Client: The target is the AbiEi antitoxin C-terminal domain-containing protein from Duffyella gerundensis.

Target sequence: MSIQQQVARQVAATPPGKIIVSRDFPAWKSAPNGLSKALSRLVASGELARFAKGQFYRPKTGMFGQQQPTDSEKLRPLLFENGKRTGYITGLRLFNILGLTTQLSRTIEISRNSTKQNKKIGALEIIIIPSRAPVTDINIPYLEILDVVRALSRIPDTSLETTIARLRSLLKKNNAIEKETLINLALTYYPPATRYRLAHIISPLAPELEKRLRASLNPTSRFRIV

Starting nanobody, numbered sequentially along the chain: QVQLVESGGGLVQAGDSLRLSCAASGRTFSIFNMGWFRQAPGKERERVASISWDGEITDYADSVKGRFTISRDNAKRTLYLQMNTLKPEDTAVYYCAAGLFNLFGYWGQGTQVTVSS

Structure prediction before any mutation:
Amino acid sequence: MSIQQQVARQVAATPPGKIIVSRDFPAWKSAPNGLSKALSRLVASGELARFAKGQFYRPKTGMFGQQQPTDSEKLRPLLFENGKRTGYITGLRLFNILGLTTQLSRTIEISRNSTKQNKKIGALEIIIIPSRAPVTDINIPYLEILDVVRALSRIPDTSLETTIARLRSLLKKNNAIEKETLINLALTYYPPATRYRLAHIISPLAPELEKRLRASLNPTSRFRIV
Amino acid sequence: QVQLVESGGGLVQAGDSLRLSCAASGRTFSIFNMGWFRQAPGKERERVASISWDGEITDYADSVKGRFTISRDNAKRTLYLQMNTLKPEDTAVYYCAAGLFNLFGYWGQGTQVTVSS
């Protein structure tokens, strides 16, 4: 089977709208020039479309023509390396996704296992922030919650009391979210003010975990929920 | 941050059955409440069915009760919608959705279901 045929087969098997990079193909290492030519031919035939330099997608022909990648797919190269999770969306966009605010921003914060960077992807302005904790698929839901707690007083179009009540309801009702794991990540990676706020949130749910959080704080420090 | 991909849509005749699947990426599928939504041309998106993170609570739109069944397999990280006795009115793009709170914030790209008479 030729490189052209192998690449075309893999492209046809890829879901429409998913971002494809050259490293996604076995021929990346063995025949990079042949791969580049194969991808260019698929673009010329319309079986593939260019999204950005080195990034492609298979167009989905719908009722109203071809569809472009979603914002989530545009960000995928920043969230994964070689199929492995390395980043997650945080900040205002995360709070909107979680239903804590109705506000959106063209600026998207990504917390990543990397140094700080600024980038643009189309109209999206991207701020990449070094993650406080290692970013893994297992950690992400906990890091999302802790990022909410860290930003508690800064979430627009909601109140502090409403956000606390929603966090308490989530942690009370959803036993798949392990409170001890949440607390351990906060103790290891998050600042004292966040740990103080988390202690307040968790106090009616798990007094022993509240005690562990409070014990980690400097007794002479003054903290506020806000 | 769960990524969702729907499959199983297609063209069928009235009275037929279809089973939609939604594959979730990542290892945290089991913490999410899940749902199926649909949008017909010219109409607003509507909830079809929902299921809690543990699978214990399900809810259905009145128009699909008794015909559709939502289920989940947390080990396979997959959400299902079994659609029996399909009607032309069921024609829509069907979306898989996930959420931690009362709202669904993570969405798939959708799969088309077309039911001809």
């Amino acid at each position: 089977m030729s490189i052209q045929q192998q690449v075309a087969r893999q492209v046809a098997a890829t879901p429409p709208g998913k971002i494809i990079v050259s490293r996604d193909f076995p021929a990346w290492k063995s025949a990079p020039n042949g791969l580049s030519k194969a991808l260019s031919r698929l673009v010329a035939s319309g079986e593939l479309a260019r999204f950005a330099k080195g990034q492609f997608y298979r167009p989905k022909t719908g009722m109203f023509g071809q569809q472009q990648p979603t914002d989530s797919e545009k960000l995928r190269p920043l969230l994964f390396e070689n199929g492995k999770r390395t980043g997650y969306i945080t900040g205002l966009r995360l709070f909107n996704i979680l239903g804590l605010t109705t506000q959106l921003s063209r600026t998207i914060e990504i917390s990543r296992n990397s140094t700080k960077q600024n980038k643009k992807i189309g109209a999206l302005e991207i701020i990449i922030i070094p993650s406080r904790a290692p970013v893994t698929d297992i950690n992400i839901p906990y890091l999302e919650i802790l990022d909410v707690v860290r930003a508690l007083s800064r979430i627009p179009d909601t109140s502090l009391e409403t956000t606390i009540a929603r966090l308490r309801s989530l942690l009370k009702k959803n036993n798949a979210i392990e409170k001890e794991t949440l607390i351990n990540l906060a103790l290891t990676y998050y600042p004292p003010a966040t740990r103080y706020r988390l202690a307040h949130i968790i106090s009616p749910l798990a007094p022993e975990l509240e005690k562990r959080l409070r014990a980690s704080l400097n007794p002479t420090s003054r903290f506020r929920i806000v | 941050q769960v990524q969702l991909v729907e499959s199983g849509g297609g063209l069928v005749q009235a009275g037929d059955s279809l089973r939609l699947s939604c594959a979730a990426s990542g290892r945290t599928f089991s913490i999410f409440n899940m749902g199926w939504f649909r949008q017909a041309p010219g109409k607003e998106r509507e909830r079809v069915a929902s299921i809690s993170w543990d699978g214990e609570i399900t809810d259905y739109a009145d128009s699909v009760k008794g015909r559709f069944t939502i289920s989940r397999d947390n080990a396979k990280r997959t959400l299902y919608l079994q659609m029996n006795t399909l009607k032309p009115e069921d024609t829509a793009v069907y979306y898989c959705a996930a959420g931690l709170f009362n709202l669904f914030g993570y969405w798939g790209q959708g799969t088309q279901v077309t039911v001809s008479s």

Consultant: Every structure and binding outcome here is a prediction from a modelled interface, and none is measured.

Client: Does the L100K variant, edited in the binder's CDR3, show enhanced predicted affinity over the starting design?

Consultant: No, it is predicted to be greatly diminished. The binder's L100 only grazes target L98, E144 and L170, yet with lysine the complex cannot be modelled reliably. A charge is probably costly beside those leucines, even with a glutamate nearby.

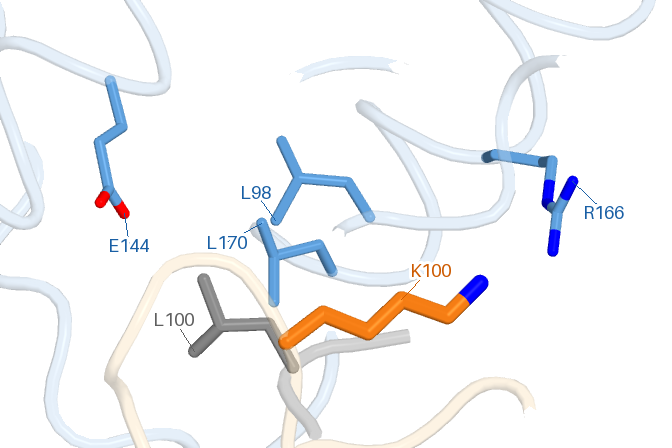
The binder's L100K near target L98, E144, R166 and L170, with the old side chain gray, the new one orange and target residues blue. Only one of the repeated predictions is pictured each time, with dashes for its possible hydrogen bonds; the description keeps to bonds found in a majority of the models.

Client: How does M34A, in CDR1, alter the way the binder recognises the target?

Consultant: Predicted recognition is essentially unchanged. Neither methionine nor alanine makes a lasting contact with the target, so the interface seems to lose little. The starting design stays.

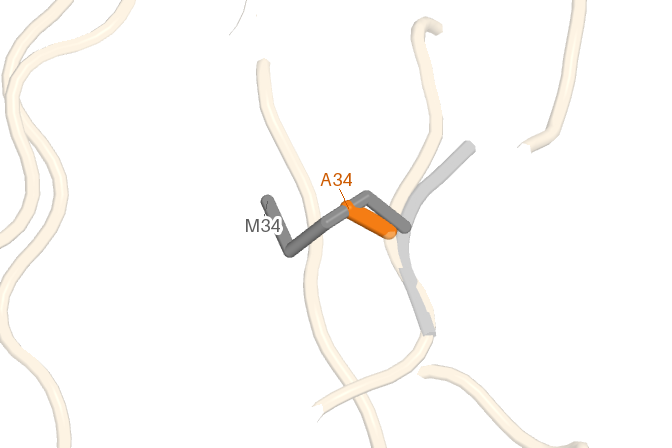
The binder's M34A, with no target residue close enough to be drawn.

Client: Is binding diminished in the F101G variant, in CDR3?

Consultant: Yes, predicted binding falls sharply. The binder's F101 lies against target L98, R166, L167 and L170, a patch of leucines and an arginine stem well suited to an aromatic ring. Glycine removes the ring and may loosen the loop, and no dependable binding arrangement emerges.

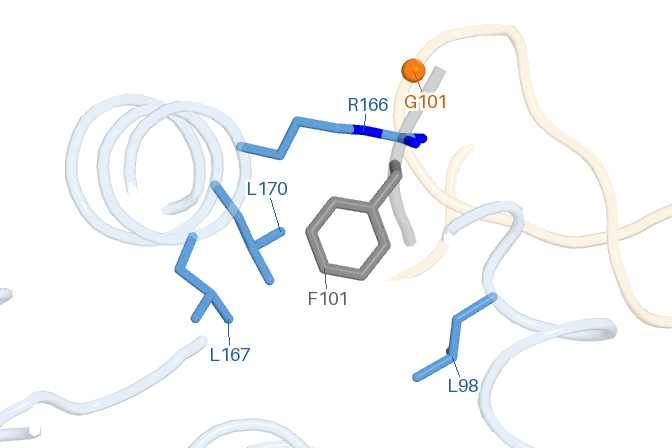
The binder's F101G, laid onto the earlier design's pose, with target L98, R166, L167 and L170.

Client: Good or bad for binding: T28V, in CDR1?

Consultant: Bad, by the prediction. The binder's T28 rests on target I138 and P141, while valine keeps only P141. A new backbone hydrogen bond from binder Q1 to target E144 does not make up the difference. The two side chains are similar in size, so threonine's hydroxyl may help position the loop.

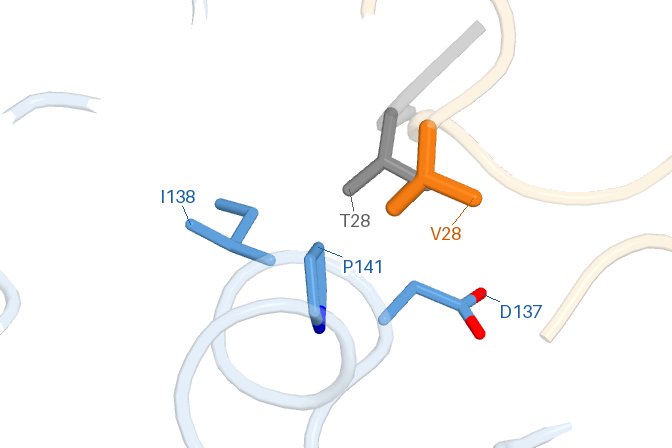
The binder's T28V beside target D137, I138 and P141.

Client: Does S30G, also in CDR1, enhance affinity over the best design so far?

Consultant: No, predicted affinity is comparable. Serine and glycine both just brush target A176, which suggests the hydroxyl contributes little. We still keep the starting design.

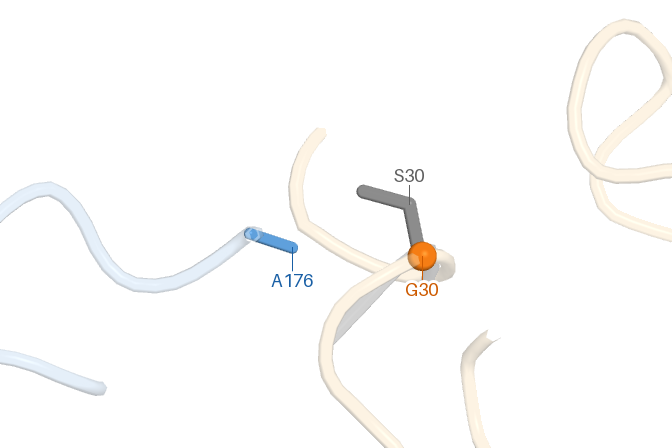
The binder's S30G beside target A176.

Client: How does F32Y, in the same loop, alter recognition?

Consultant: Recognition is predicted to improve, and this candidate becomes the best design so far. The binder's F32 has no steady contact with the target, whereas tyrosine just reaches target P141. Aromatic rings pair well with proline, but so light a touch does not fully explain the gain. F32Y carries forward.

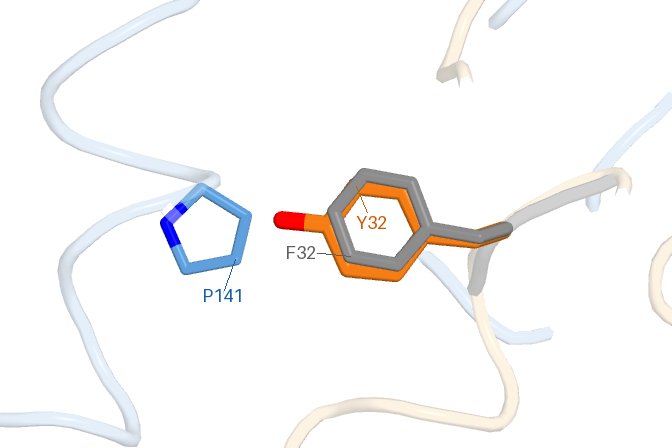
The binder's F32Y beside target P141.

Client: Is binding diminished by L103P, in CDR3?

Consultant: No, it is predicted to stay about level. Proline sits against target G99 as leucine does. Binder L100 now packs against target L170, and the backbone of binder N102 hydrogen-bonds to target R166. These additions bring no clear benefit, so the edit is left behind.

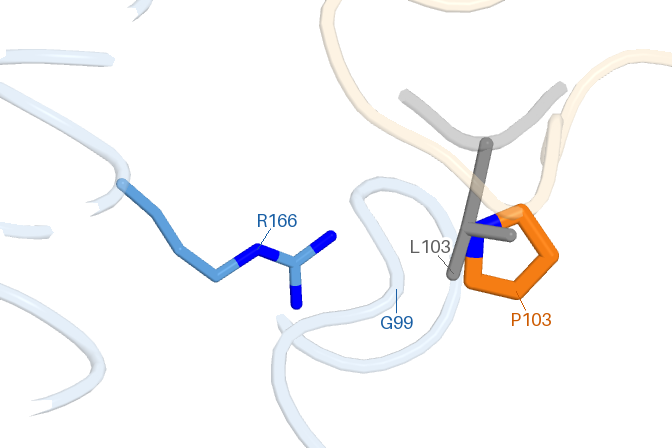
The binder's L103P beside target G99 and R166.

Client: Good or bad for binding: G105S, in CDR3?

Consultant: Very bad, in the prediction. The binder's G105 only skims target I97, while serine presses against it and hydrogen-bonds to its backbone. Binder Q1 also gains a backbone bond to target E144, and binder L100 settles against target L170. The added contacts do not explain the loss; perhaps the loop needs a backbone shape that only glycine adopts easily.

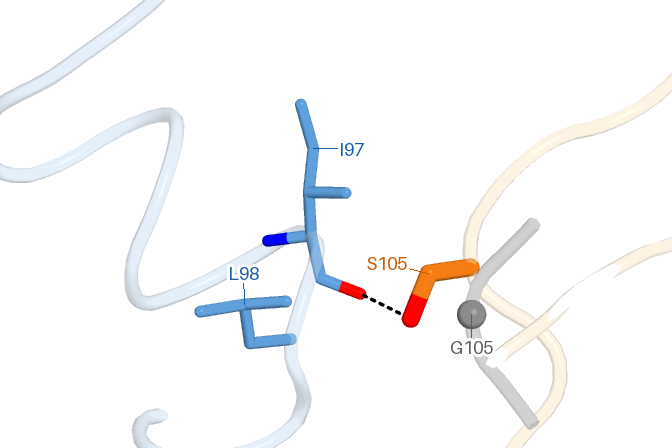
The binder's G105S beside target I97 and L98.

Client: Does G105Q show enhanced affinity over the best design so far?

Consultant: No, predicted affinity is much diminished. Glutamine extends across target I97 and L98, where glycine hardly meets I97. It may bring a polar amide into greasy surroundings, but the similar result with little serine suggests that losing glycine is the shared problem.

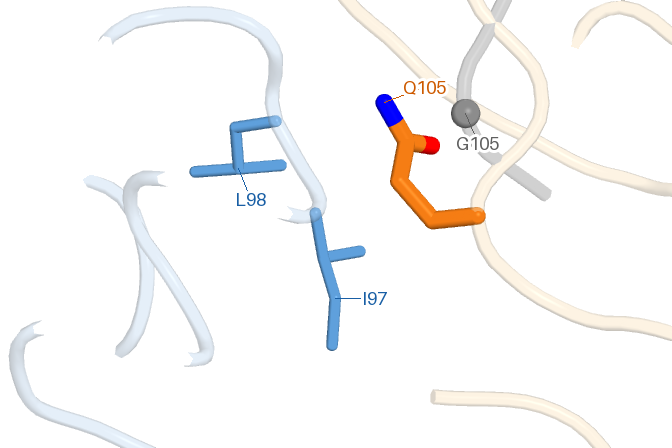
The binder's G105Q beside target I97 and L98.

Client: How does F101Y alter recognition?

Consultant: Predicted recognition worsens greatly. Tyrosine keeps target R166 and L170 and hydrogen-bonds to the R166 backbone, but gives up phenylalanine's contacts with target L98 and L167. Binder Q1 gains a backbone bond to target E144. The hydroxyl seems to pull the ring out of its hydrophobic seat, at a cost the new bonds cannot repay.

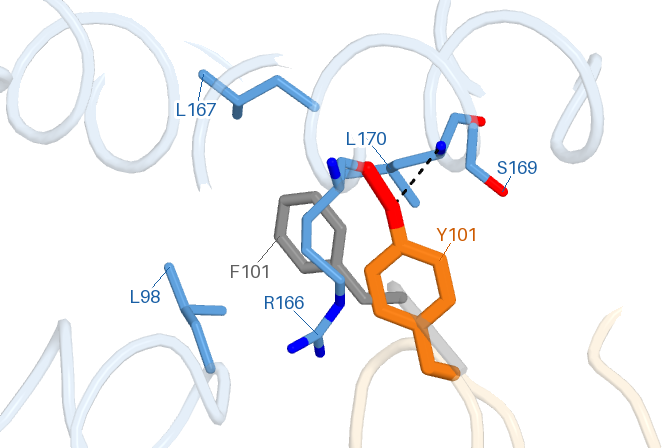
The binder's F101Y among target L98, R166, L167, S169 and L170.

Client: Is binding diminished in the F101V variant?

Consultant: Yes, the predicted drop is large. Valine still meets target L98 and R166 but loses L167 and L170. Farther off, binder R27 lets go of target I138, and binder I31 of target I177. Being hydrophobic is apparently insufficient without the reach of the ring.

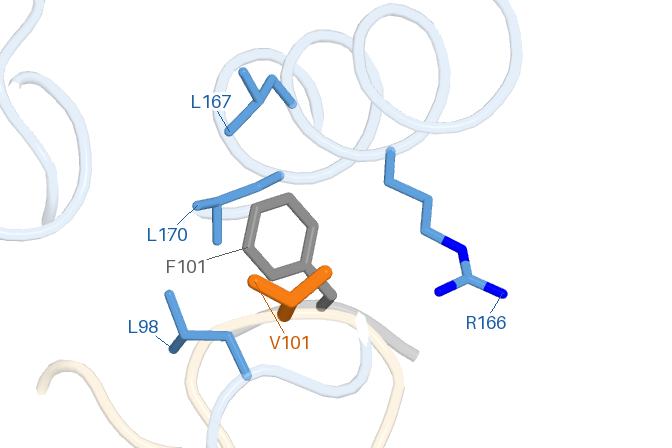
The binder's F101V among target L98, R166, L167 and L170.

Client: Good or bad for binding: Y106V, in CDR3?

Consultant: It is predicted to be very bad. The binder's Y106 lays its ring against target I97 and hydrogen-bonds to target E144, serving a nonpolar and a charged neighbour at once. Valine is shorter and has no hydroxyl, and the variant finds no convincing placement on the target. Which loss matters more is unresolved.

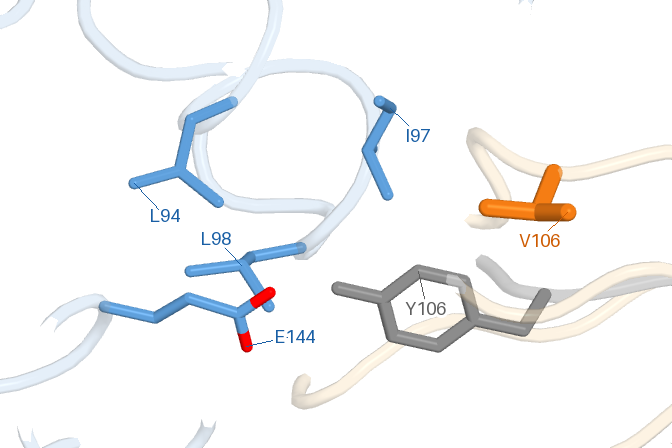
The binder's Y106V near target L94, I97, L98 and E144.

Client: Does R27A, in CDR1, enhance affinity over the best design so far?

Consultant: No, the two are comparable in predicted affinity. The binder's R27 leans on target I138, while alanine only grazes target D137 and I140. Binder T28 loses target P141, and the backbone of binder G26 gains a hydrogen bond to target R85. The loop appears to resettle at little net cost, and the edit is not kept.

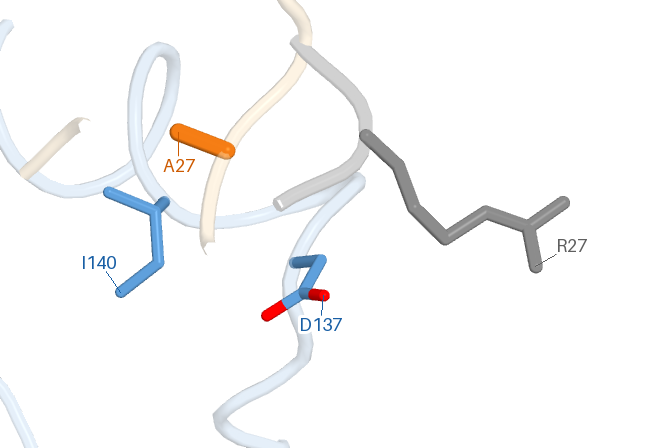
The binder's R27A beside target D137 and I140, with the old binder laid onto the new pose.

Client: How does T28D alter recognition?

Consultant: It is predicted to worsen sharply. Like valine, aspartate holds on to target P141 but loses I138. It also brings a negative charge near target D137, which may explain why the setback is larger. Threonine seems to fit here in a way neither replacement reproduces.

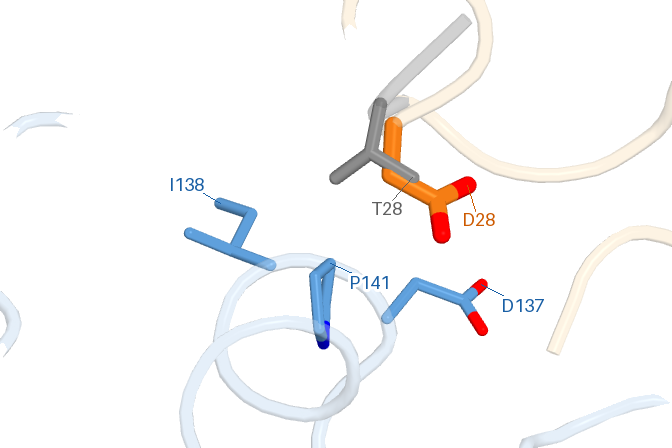
The binder's T28D beside target D137, I138 and P141.

Client: Is binding diminished in the L103F variant?

Consultant: No, predicted binding is enhanced, making this the best design so far. Leucine rests only on target G99, whereas phenylalanine spreads across target I97, L98 and G99. The broad ring plausibly covers more nonpolar surface than leucine or proline can. In the binder's framework, Q3 gains a hydrogen bond to target S72 and Q112 meets target M63. L103F carries forward with F32Y.

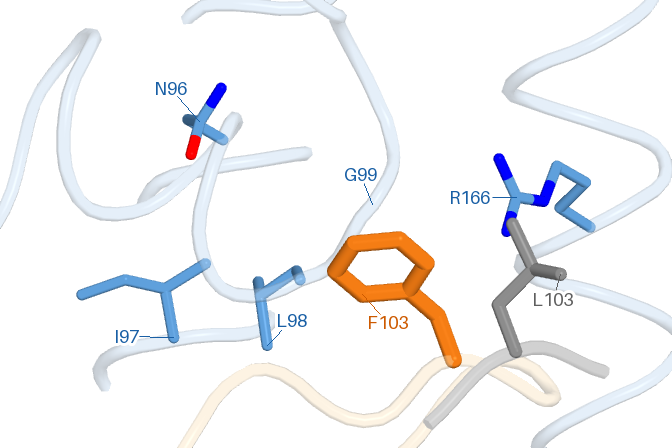
The binder's L103F beside target N96, I97, L98, G99 and R166.

Client: Good or bad for binding: G105L?

Consultant: Very bad, as predicted against the best design so far. Glycine makes only a faint contact with target I97, and with leucine no trustworthy complex is modelled. Small polar, long polar and hydrophobic replacements all fare poorly, which points to limited room or a need for glycine's backbone freedom.

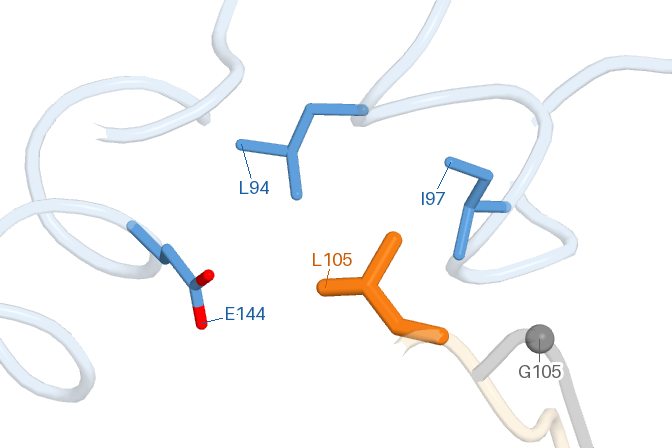
The binder's G105L near target L94, I97 and E144.

Client: Does F101H show enhanced affinity over the best design so far?

Consultant: No, predicted affinity is far lower. The binder's F101 now nestles against the target's L98, L100, R166, L167 and L170, with a backbone hydrogen bond to R166. Histidine merely brushes target S169 and L170, though binder Q1 gains a backbone bond to target E144. Its ring is probably too small and polar for this patch.

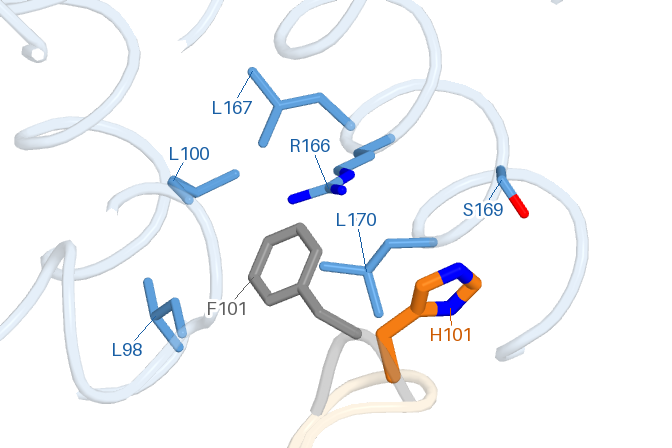
The binder's F101H among target L98, L100, R166, L167, S169 and L170.

Client: Which design is best overall?

Consultant: The F32Y/L103F design, which has a confidently modelled interface and is predicted to bind far better than the start.

Its sequence is: QVQLVESGGGLVQAGDSLRLSCAASGRTFSIYNMGWFRQAPGKERERVASISWDGEITDYADSVKGRFTISRDNAKRTLYLQMNTLKPEDTAVYYCAAGLFNFFGYWGQGTQVTVSS

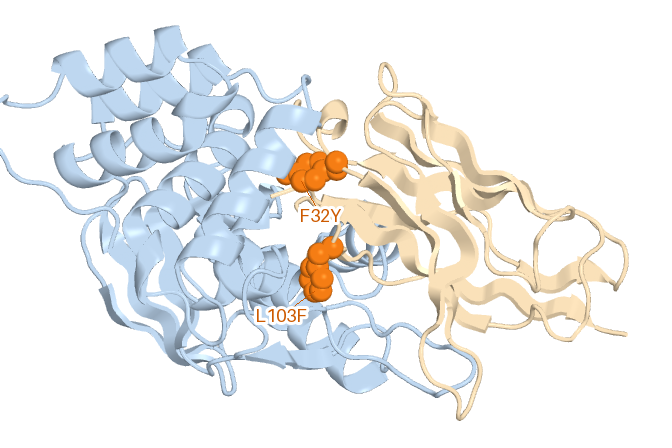
The whole final complex, with the target pale blue, the binder pale orange and the side chains changed by F32Y/L103F as orange spheres.

Client: What does this target want from a binder?

Consultant: The predictions favor an aromatic CDR3. Binder F101 fills the target patch around L98, L167 and L170, binder F103 covers target I97 through G99, and binder Y106 links target I97 and E144. They also favor glycine at binder position 105 and leucine over lysine at 100. In CDR1, they prefer threonine at 28, against target I138 and P141, and tyrosine at 32, while positions 27, 30 and 34 tolerate the smaller residues tried.

Other contacts are modelled but untested by edits. Binder I31 and W53 gather around target N174 to A176, binder Q1 hydrogen-bonds to target R85, I89 and E144, and framework residues P41, V93 and Q112 meet the target's M63–F64 loop.

The predictions argue against shrinking the ring at binder position 101 or making it polar, trimming 106 to valine, adding a side chain at 105, and putting lysine at 100 or aspartate at 28. They favor hydrophobic fit with the loop's shape preserved, and extra hydrogen bonds do not make up for losing it.